# A nanobody against a Dehalococcoidia UPF0235 protein

A leucine near the end of the target's last helix meets both CDR1 and CDR2 of the starting nanobody. Beside it lie more hydrophobic side chains, a glutamate and the edge of a strand. The target is the UPF0235 protein DCR71_04990 from Dehalococcoidia, possibly just one domain of it. Every structure and binding effect here comes from a computer prediction, and none is measured.

Target: MPLDLQNTDESHAKIAVQITPSASKNEVIGMQNDVLRIKISAPPVKGKANKELIDYLSHLLGISKDRLDIIKGHTSKNKLISIEGLSKISVLEKILSDTTR

Starting nanobody: QVQLVESGGGLVQAGGSLRLSCAASGSIFGRNIMGWYRQAPGKQRELVAAITTKGWTAYADSVKGRFTISRDNAKNTVYLQMNSLKPGDTAVYYCNLRLILGGRSENYWGQGTQVTVSS

Folding the sequences together gives this model.
């Protein structure tokens, strides 16, 4: 019985994210070596960039915000994000389908 | 319909290197993701590495820093450079092409190529 992608690591992706805050708009720059690089339109103060990142990822991935968690790097441009219900390949597919149009 | 042909597998000593290739032919269009998966006896098939038509990549944690995926879009060919191989990398490696078709995807698989890493 061949396995599909839904049967491997799909319940909780952990994705490294590097943000560039204070950008003119939210934008995925790319994903290299499992690091998702994103421009965020909010400043890096008082959790504003973190909130905007979670809002953007929720929209981009089509999942509710409560399935996204910053588990490391709350005060750093380099963050580790837990994504409940998606695998790494599902994340890659969703960002490819939605971005750069 | 899409056909995938893998090559480059074999037997290698731990610490060695192999380069896998996979050529895709047929009705290949639009945005897609090519990748490598592996399955060892008694284990589930797992993602090793994937690369999109835009060059965006993802890797399994177990291979990060040792394996590099690349592709040639003109040839619809994906490569996996495997360095610093360990016995735990022993598996059948399968090439995959995932066509992105708006709201769904279609997956095509190669027949697999054996990689065996001896201690």
């Amino acid at each position: 019985m061949p396995l599909d992608l839904q049967n491997t690591d799909e319940s909780h992706a952990k994705i490294a994210v590097q943000i560039t805050p204070s950008a003119s708009k939210n934008e995925v720059i790319g994903m290299q070596n499992d690091v998702l690089r994103i421009k965020i339109s909010a400043p890096p103060v008082k959790g504003k960039a973190n909130k905007e990142l979670i809002d953007y990822l929720s929209h981009l991935l089509g999942i509710s915000k409560d399935r996204l968690d910053i588990i490391k790097g709350h005060t750093s441009k380099n963050k580790l994000i837990s994504i409940e219900g998606l695998s790494k390949i599902s994340v890659l597919e969703k960002i490819l389908s939605d971005t750069t149009r | 319909q899409v056909q995938l042909v893998e090559s480059g597998g074999g037997l290698v000593q731990a610490g060695g290197s192999l380069r896998l290739s996979c050529a895709a032919s047929g009705s290949i269009f639009g945005r897609n993701i090519m990748g490598w998966y592996r399955q060892a006896p008694g284990k589930q098939r797992e993602l090793v590495a994937a690369i999109t038509t835009k060059g965006w990549t993802a890797y399994a944690d177990s291979v990060k820093g040792r394996f590099t995926i690349s592709r040639d879009n003109a040839k619809n060919t994906v490569y996996l450079q495997m360095n610093s191989l360990k016995p735990g990398d022993t598996a059948v490696y399968y090439c995959n092409l995932r066509l992105i078709l708006g709201g769904r995807s279609e997956n095509y698989w190669g027949q697999g190529t054996q990689v065996t890493v001896s201690s």

Residues are numbered sequentially along each chain, without an antibody numbering scheme. Each round edits the reference, meaning the best design so far.

## The helix end and the strand edge

Round 1. What do R31K in CDR1 and G102R in CDR3 do together?

Prediction: The calculation favors the pair, which becomes the reference. The binder's Arg31 packs on target Leu96 and hydrogen-bonds to its backbone. Lysine keeps this and adds bonds to the Ser97 backbone and to Thr99, while binder Trp56 gains target Val28. Position 102 has no steady contact either way. Free carbonyls at a helix end suit a positive charge, so lysine is the likelier contributor, though it is not tested alone.

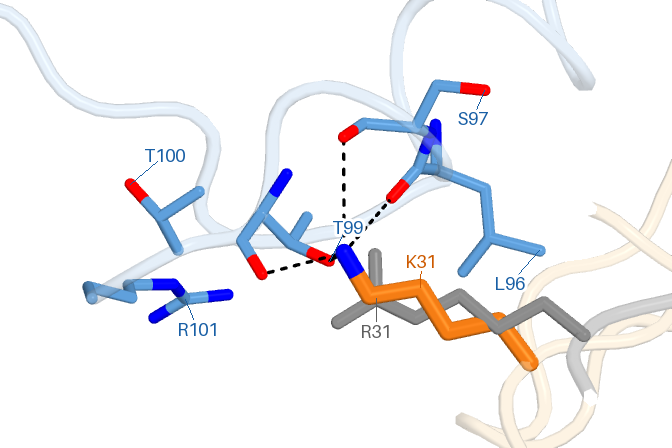
R31K near target Leu96, Ser97 and Thr99, with the old side chain gray, the new one orange and the target blue. These views use one predicted model apiece and draw its polar contacts as dashes; the discussion ignores those that don't recur across predictions.

Round 2. How do T53N and T57S in CDR2 fare?

Prediction: The design is more likely to bind, by the model, and both edits are kept. Binder position 53 only grazes target Leu96, before and after. Ser57 retains threonine's hydrogen bonds to the target backbone at Met31 and Asn33 and adds backbone pairing with Asp34. That extension may outweigh the loss of binder Gly55's bond to Gln32 and Ile100's contact with Ser97.

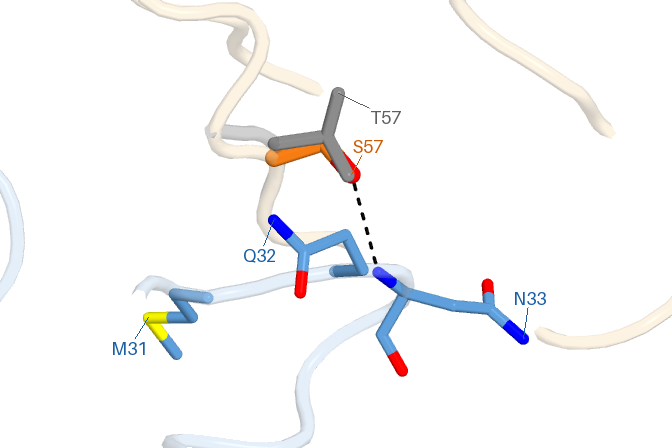
T57S beside target Met31, Gln32 and Asn33.

## The hydrophobic face

Round 3. What follows from A58I in CDR2?

Prediction: This edit is predicted to stabilize the complex and joins the reference. Alanine hardly reaches the target, whereas isoleucine packs against its Met31, Lys88, Ile89 and Leu92, probably filling a hydrophobic gap between strand and helix. Elsewhere, binder Ile100 regains Ser97 and Trp109 picks up Pro2.

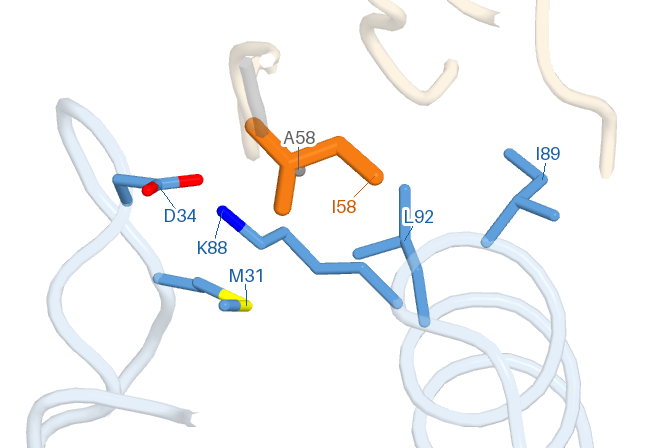
A58I among target Met31, Lys88, Ile89 and Leu92.

Round 4. And I58M at the same position?

Prediction: Methionine is disfavored by the calculation, so isoleucine stays. Both touch the same target residues, which leaves the result unexplained by contacts. A stiffer, branched side chain may fit the gap at less cost than a flexible one.

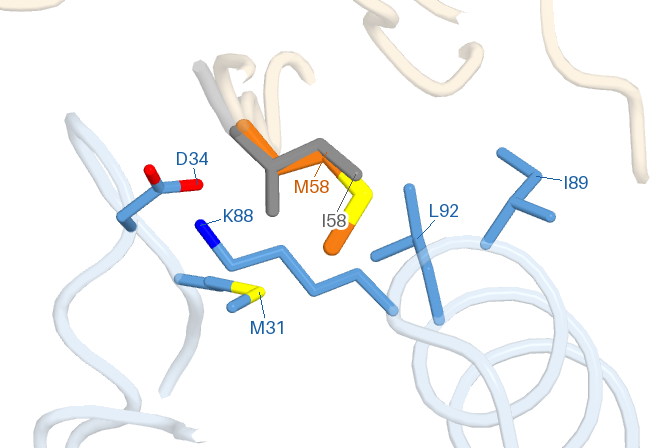
I58M among target Met31, Lys88, Ile89 and Leu92.

Round 5. What happens with I33P in CDR1 and I58S?

Prediction: Binding is far less likely, by the model, and the pair is dropped. No reliable binding arrangement emerges. In the reference, binder Ile33 lies across target Ile89, Leu92, Glu93 and Leu96, with Ile58 covering the adjoining gap. Proline restricts the backbone and serine is small and polar, so either could undermine this nonpolar patch.

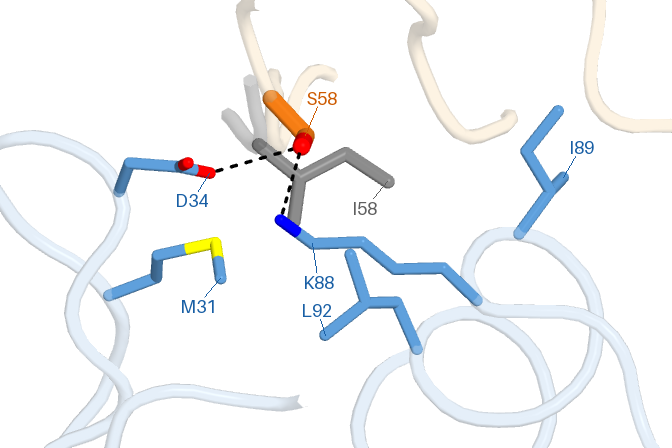
The I58S site, with target Met31, Lys88, Ile89 and Leu92.

Round 6. How about A50L in CDR2 with N107G in CDR3?

Prediction: The pair is predicted to destabilize the complex and is set aside. Leu50 packs on target Ile89 and Leu92, which alanine only brushes, and binder Tyr37 and Leu47 also reach Ile89. However, Ile33 loses Ile89, Ile100 loses Glu93, and glycine gives up asparagine's faint touch on target Leu5. The added bulk may displace better packing.

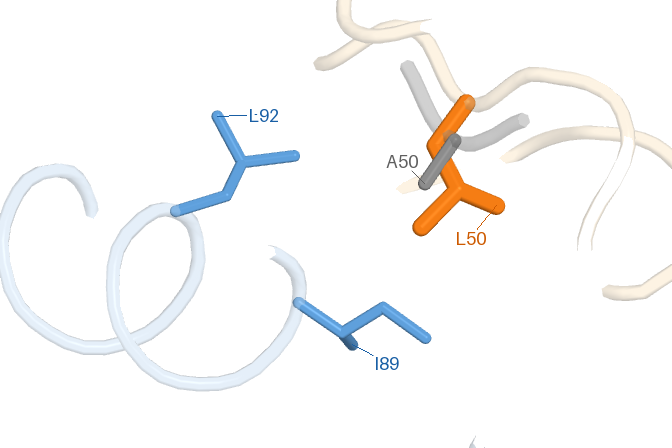
A50L next to target Ile89 and Leu92.

Round 7. What is the effect of N32T in CDR1 and W56S in CDR2?

Prediction: The calculation disfavors them, and the reference stands. Binder position 32 remains marginal to target Leu96. Trp56 spans target Val28, Gly30, Met31, Ile95 and Thr99, but serine reaches only Met31, packing on it and bonding to its backbone. Binder Ile33 also loses Ile89, and Lys54 loses Thr99. The new hydrogen bond seems a poor trade for a broad ring.

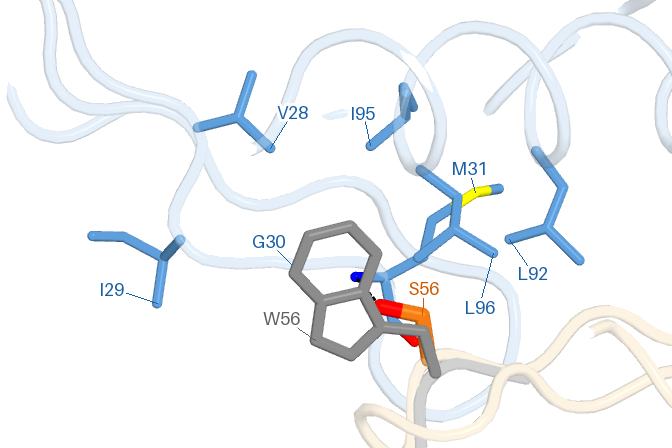
W56S near target Val28, Gly30, Met31 and Ile95.

Round 8. Where do K31W and the CDR2 edit T52L lead?

Prediction: They are strongly disfavored by the calculation and are discarded. The nanobody sits differently, with both new side chains on target Met31 and Leu96. Lysine's hydrogen bonds to the helix end are gone, as is Thr52's packing on target Leu92. Lost polar anchoring or added bulk could each drive the shift.

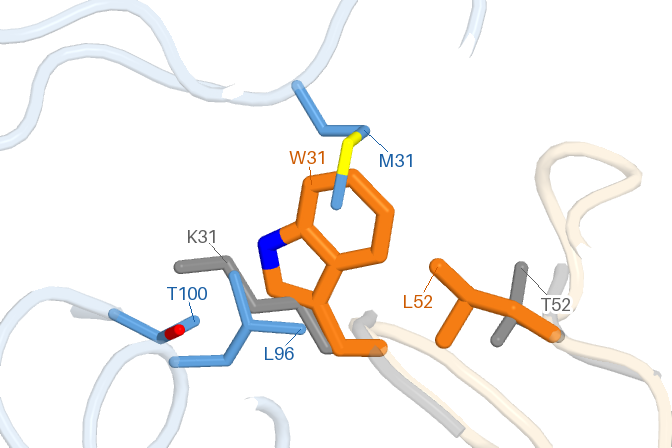
K31W and T52L near target Met31, Leu96 and Thr100, with the old binder laid onto the new pose.

## CDR3 and the rim of the site

Round 9. Does I100L in CDR3 matter?

Prediction: The model finds binding about equally likely, so isoleucine remains. Leucine keeps the packing on target Glu93 and Ser97 and adds Leu96. This partly polar surface appears to accept either shape.

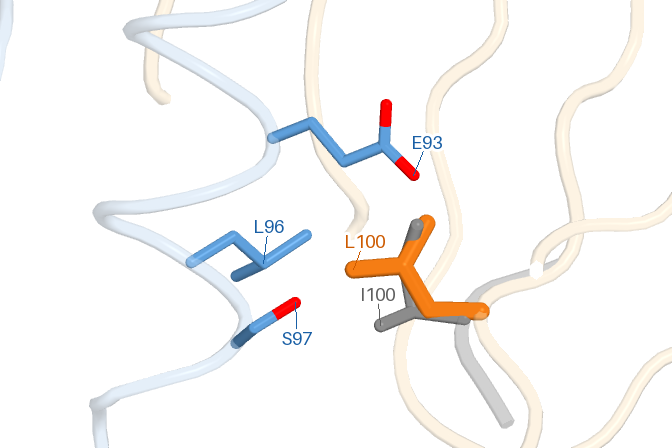
I100L against target Glu93, Leu96 and Ser97.

Round 10. What about N107V?

Prediction: The calculation is essentially indifferent, and the edit is not kept. Asparagine scarcely meets target Leu5 and valine has no steady partner, so little is at stake.

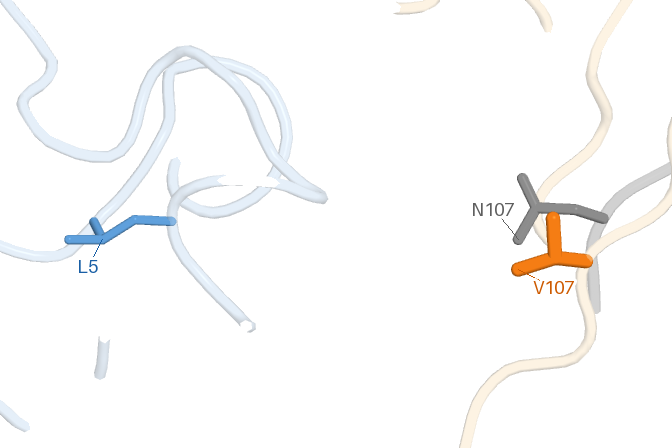
N107V near target Leu5.

Round 11. What does N107F do there?

Prediction: Computed stability hardly moves, leaving the reference in place. Phenylalanine reaches target Pro2, and binder Ile100 gains Leu96. The target's N-terminal tail may be too mobile to reward packing.

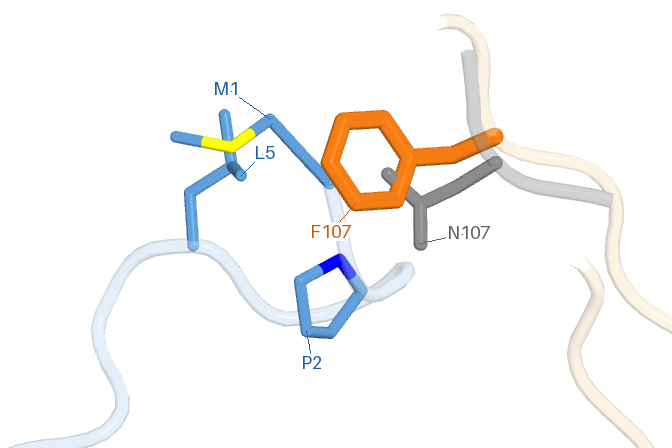
N107F near target Met1, Pro2 and Leu5.

Round 12. How do G55D and Y59F in CDR2 compare with the reference?

Prediction: They are neither favored nor disfavored by the calculation, and are not adopted. Binder position 55 stays at the fringe of target Met31, and Trp109 loses Pro2. Like tyrosine, Phe59 packs on target Asn33 and uses its backbone to hydrogen-bond with Asp34 and Lys88, suggesting that the hydroxyl is dispensable.

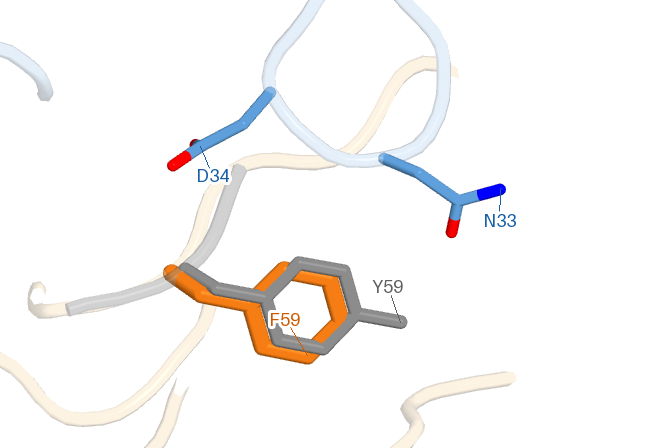
Y59F beside target Asn33 and Asp34.

## Across the helix, strand and tail

Round 13. What comes of I58R with S105N in CDR3?

Prediction: The pair is predicted to destabilize the complex severely and is rejected. The model cannot place the nanobody with confidence. Binder Ser105 has only a slight touch on target Glu93 to lose, whereas arginine would bring a long, charged chain into Ile58's hydrophobic gap, beside target Lys88. That makes arginine the likelier cause.

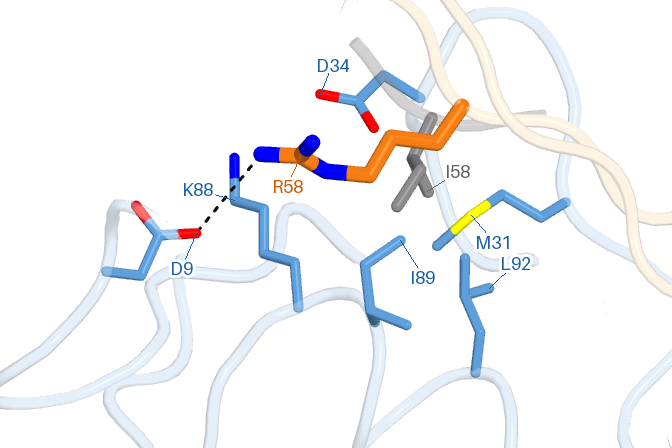
The I58R site, with target Met31, Asp34, Lys88 and Leu92.

Round 14. What if K31F is combined with S105K?

Prediction: By the model, this design is less likely to bind, so neither edit stays. Lys105 forms a salt bridge with target Glu93, and Phe31 packs on Leu96 and Thr100. But the phenyl ring cannot make Lys31's hydrogen bonds, and binder Lys54 and Ile100 lose Thr99 and Ser97, respectively. The new bridge apparently fails to offset a looser hold on the helix end.

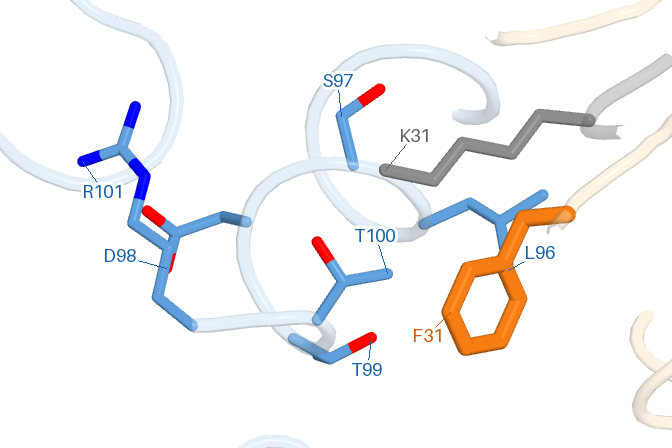
K31F near target Leu96, Ser97, Thr99 and Thr100.

Round 15. How does CDR2 respond to G55P and W56F?

Prediction: The calculation disfavors the combination, which is dropped. Pro55 gains a backbone hydrogen bond to target Gln32. Phe56 still covers target Gly30, Met31 and Ile95 but misses Val28 and Thr99, and binder Ile33, Lys54 and Trp109 each lose some packing. The smaller ring may be responsible, though proline could contribute.

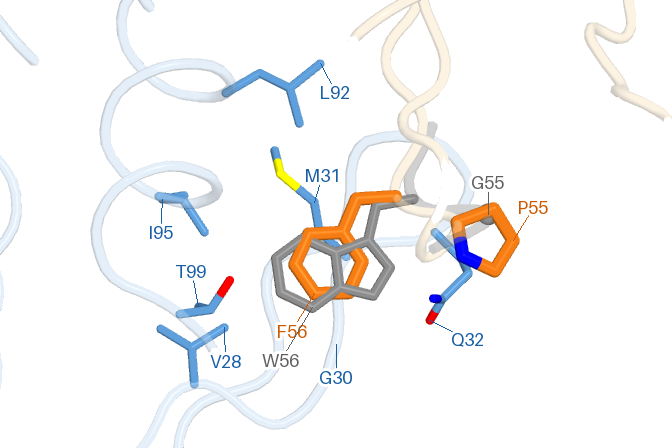
W56F and G55P near target Val28, Met31, Gln32 and Ile95.

Round 16. What does N107H bring to CDR3?

Prediction: The modelled likelihood of binding is much the same, and asparagine is retained. Histidine finds no lasting target contact, consistent with a peripheral position. Binder Arg98 gains packing on target Ile89, to no evident benefit.

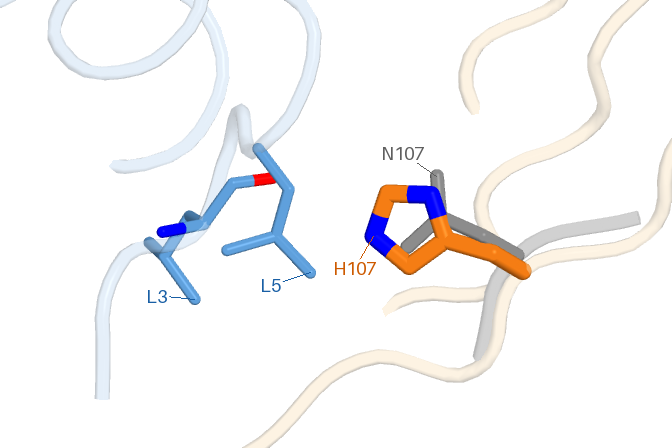
N107H near target Leu3 and Leu5.

Round 17. What does W56Y do by itself?

Prediction: Tyrosine is predicted to destabilize the complex, so tryptophan stays. Like phenylalanine, it keeps target Gly30, Met31 and Ile95 but loses Val28 and Thr99. Binder Lys54 and Trp109 again lose Thr99 and Pro2, respectively. This isolated edit suggests that spanning strand and helix takes tryptophan's larger, fused ring.

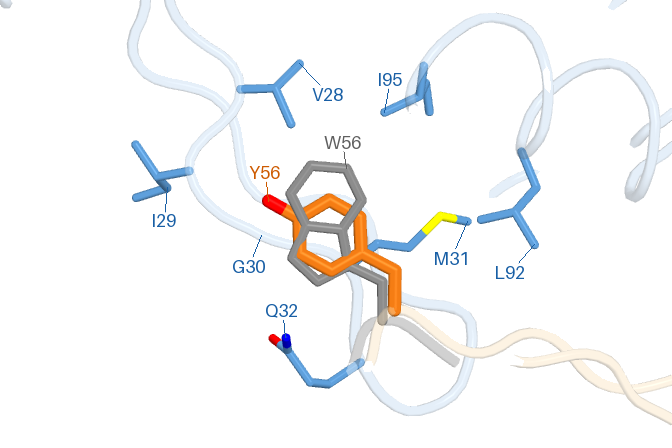
W56Y near target Val28, Gly30, Met31 and Ile95.

Round 18. How do I33L and T52V fare together?

Prediction: The model makes binding much less likely, and both are discarded. Leu33 keeps target Leu92 and Leu96 but loses Ile89 and Glu93, while Val52 packs as threonine does, without the hydroxyl. Binder Lys31 loses its bond to Ser97, and Lys54 leaves Leu96 and Thr99. Exact shape seems to matter along this helix, although the two edits cannot be separated.

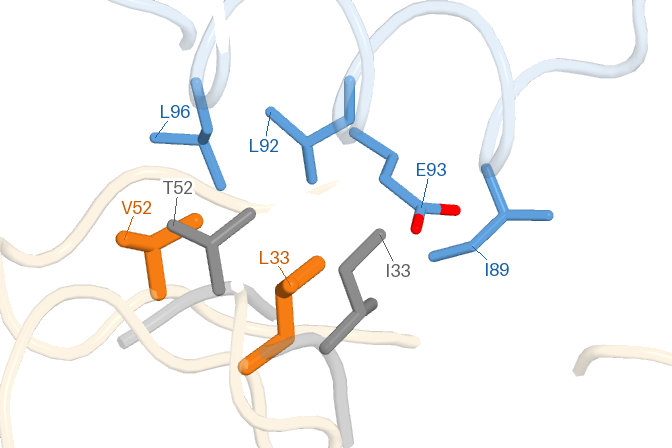
I33L and T52V against target Ile89, Leu92, Glu93 and Leu96.

Round 19. What does N32W do in CDR1?

Prediction: The calculation shows no real preference, and the reference is unchanged. Even tryptophan only skims target Leu96, so this side chain probably points away. Binder Trp56 gains target Leu92 while Trp109 loses Pro2.

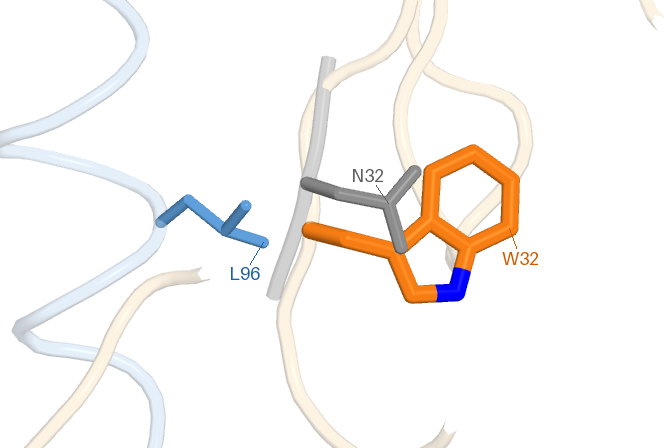
N32W near target Leu96.

## The whole interface

The best design is the reference from round 3, carrying R31K, T53N, T57S, A58I and G102R. The calculation favors it far above the start, and its predicted interface is confident.

Final nanobody: QVQLVESGGGLVQAGGSLRLSCAASGSIFGKNIMGWYRQAPGKQRELVAAITNKGWSIYADSVKGRFTISRDNAKNTVYLQMNSLKPGDTAVYYCNLRLILRGRSENYWGQGTQVTVSS

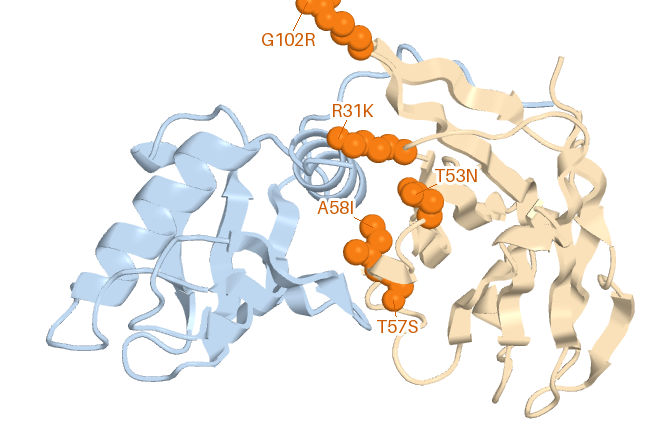
The final complex, with the target pale blue, the binder pale orange and side chains that differ from the start as orange spheres.

The predictions favor closely fitted cover for the target's Met31, Ile89, Leu92, Ile95 and Leu96. On the binder, that means isoleucine at 58, tryptophan at 56 and, on evidence from paired edits, keeping Ile33 and Thr52.

Polar contacts frame this patch. The favored design has Lys31 bonding to the helix end, and Ser57 and Tyr59 using their backbones along target Met31 to Asp34. Its Arg98, Asp61 and Lys64 form salt bridges with target Glu93, Lys88 and Asp34, though no edit tests them.

Binder positions 32, 100 and 107 tolerate the single edits tried, without predicted gain. The calculation argues against smaller rings at 56 and methionine at 58. Less directly, it also argues against polar or charged residues at 58, aromatics at 31 and extra bulk at 50 or 52.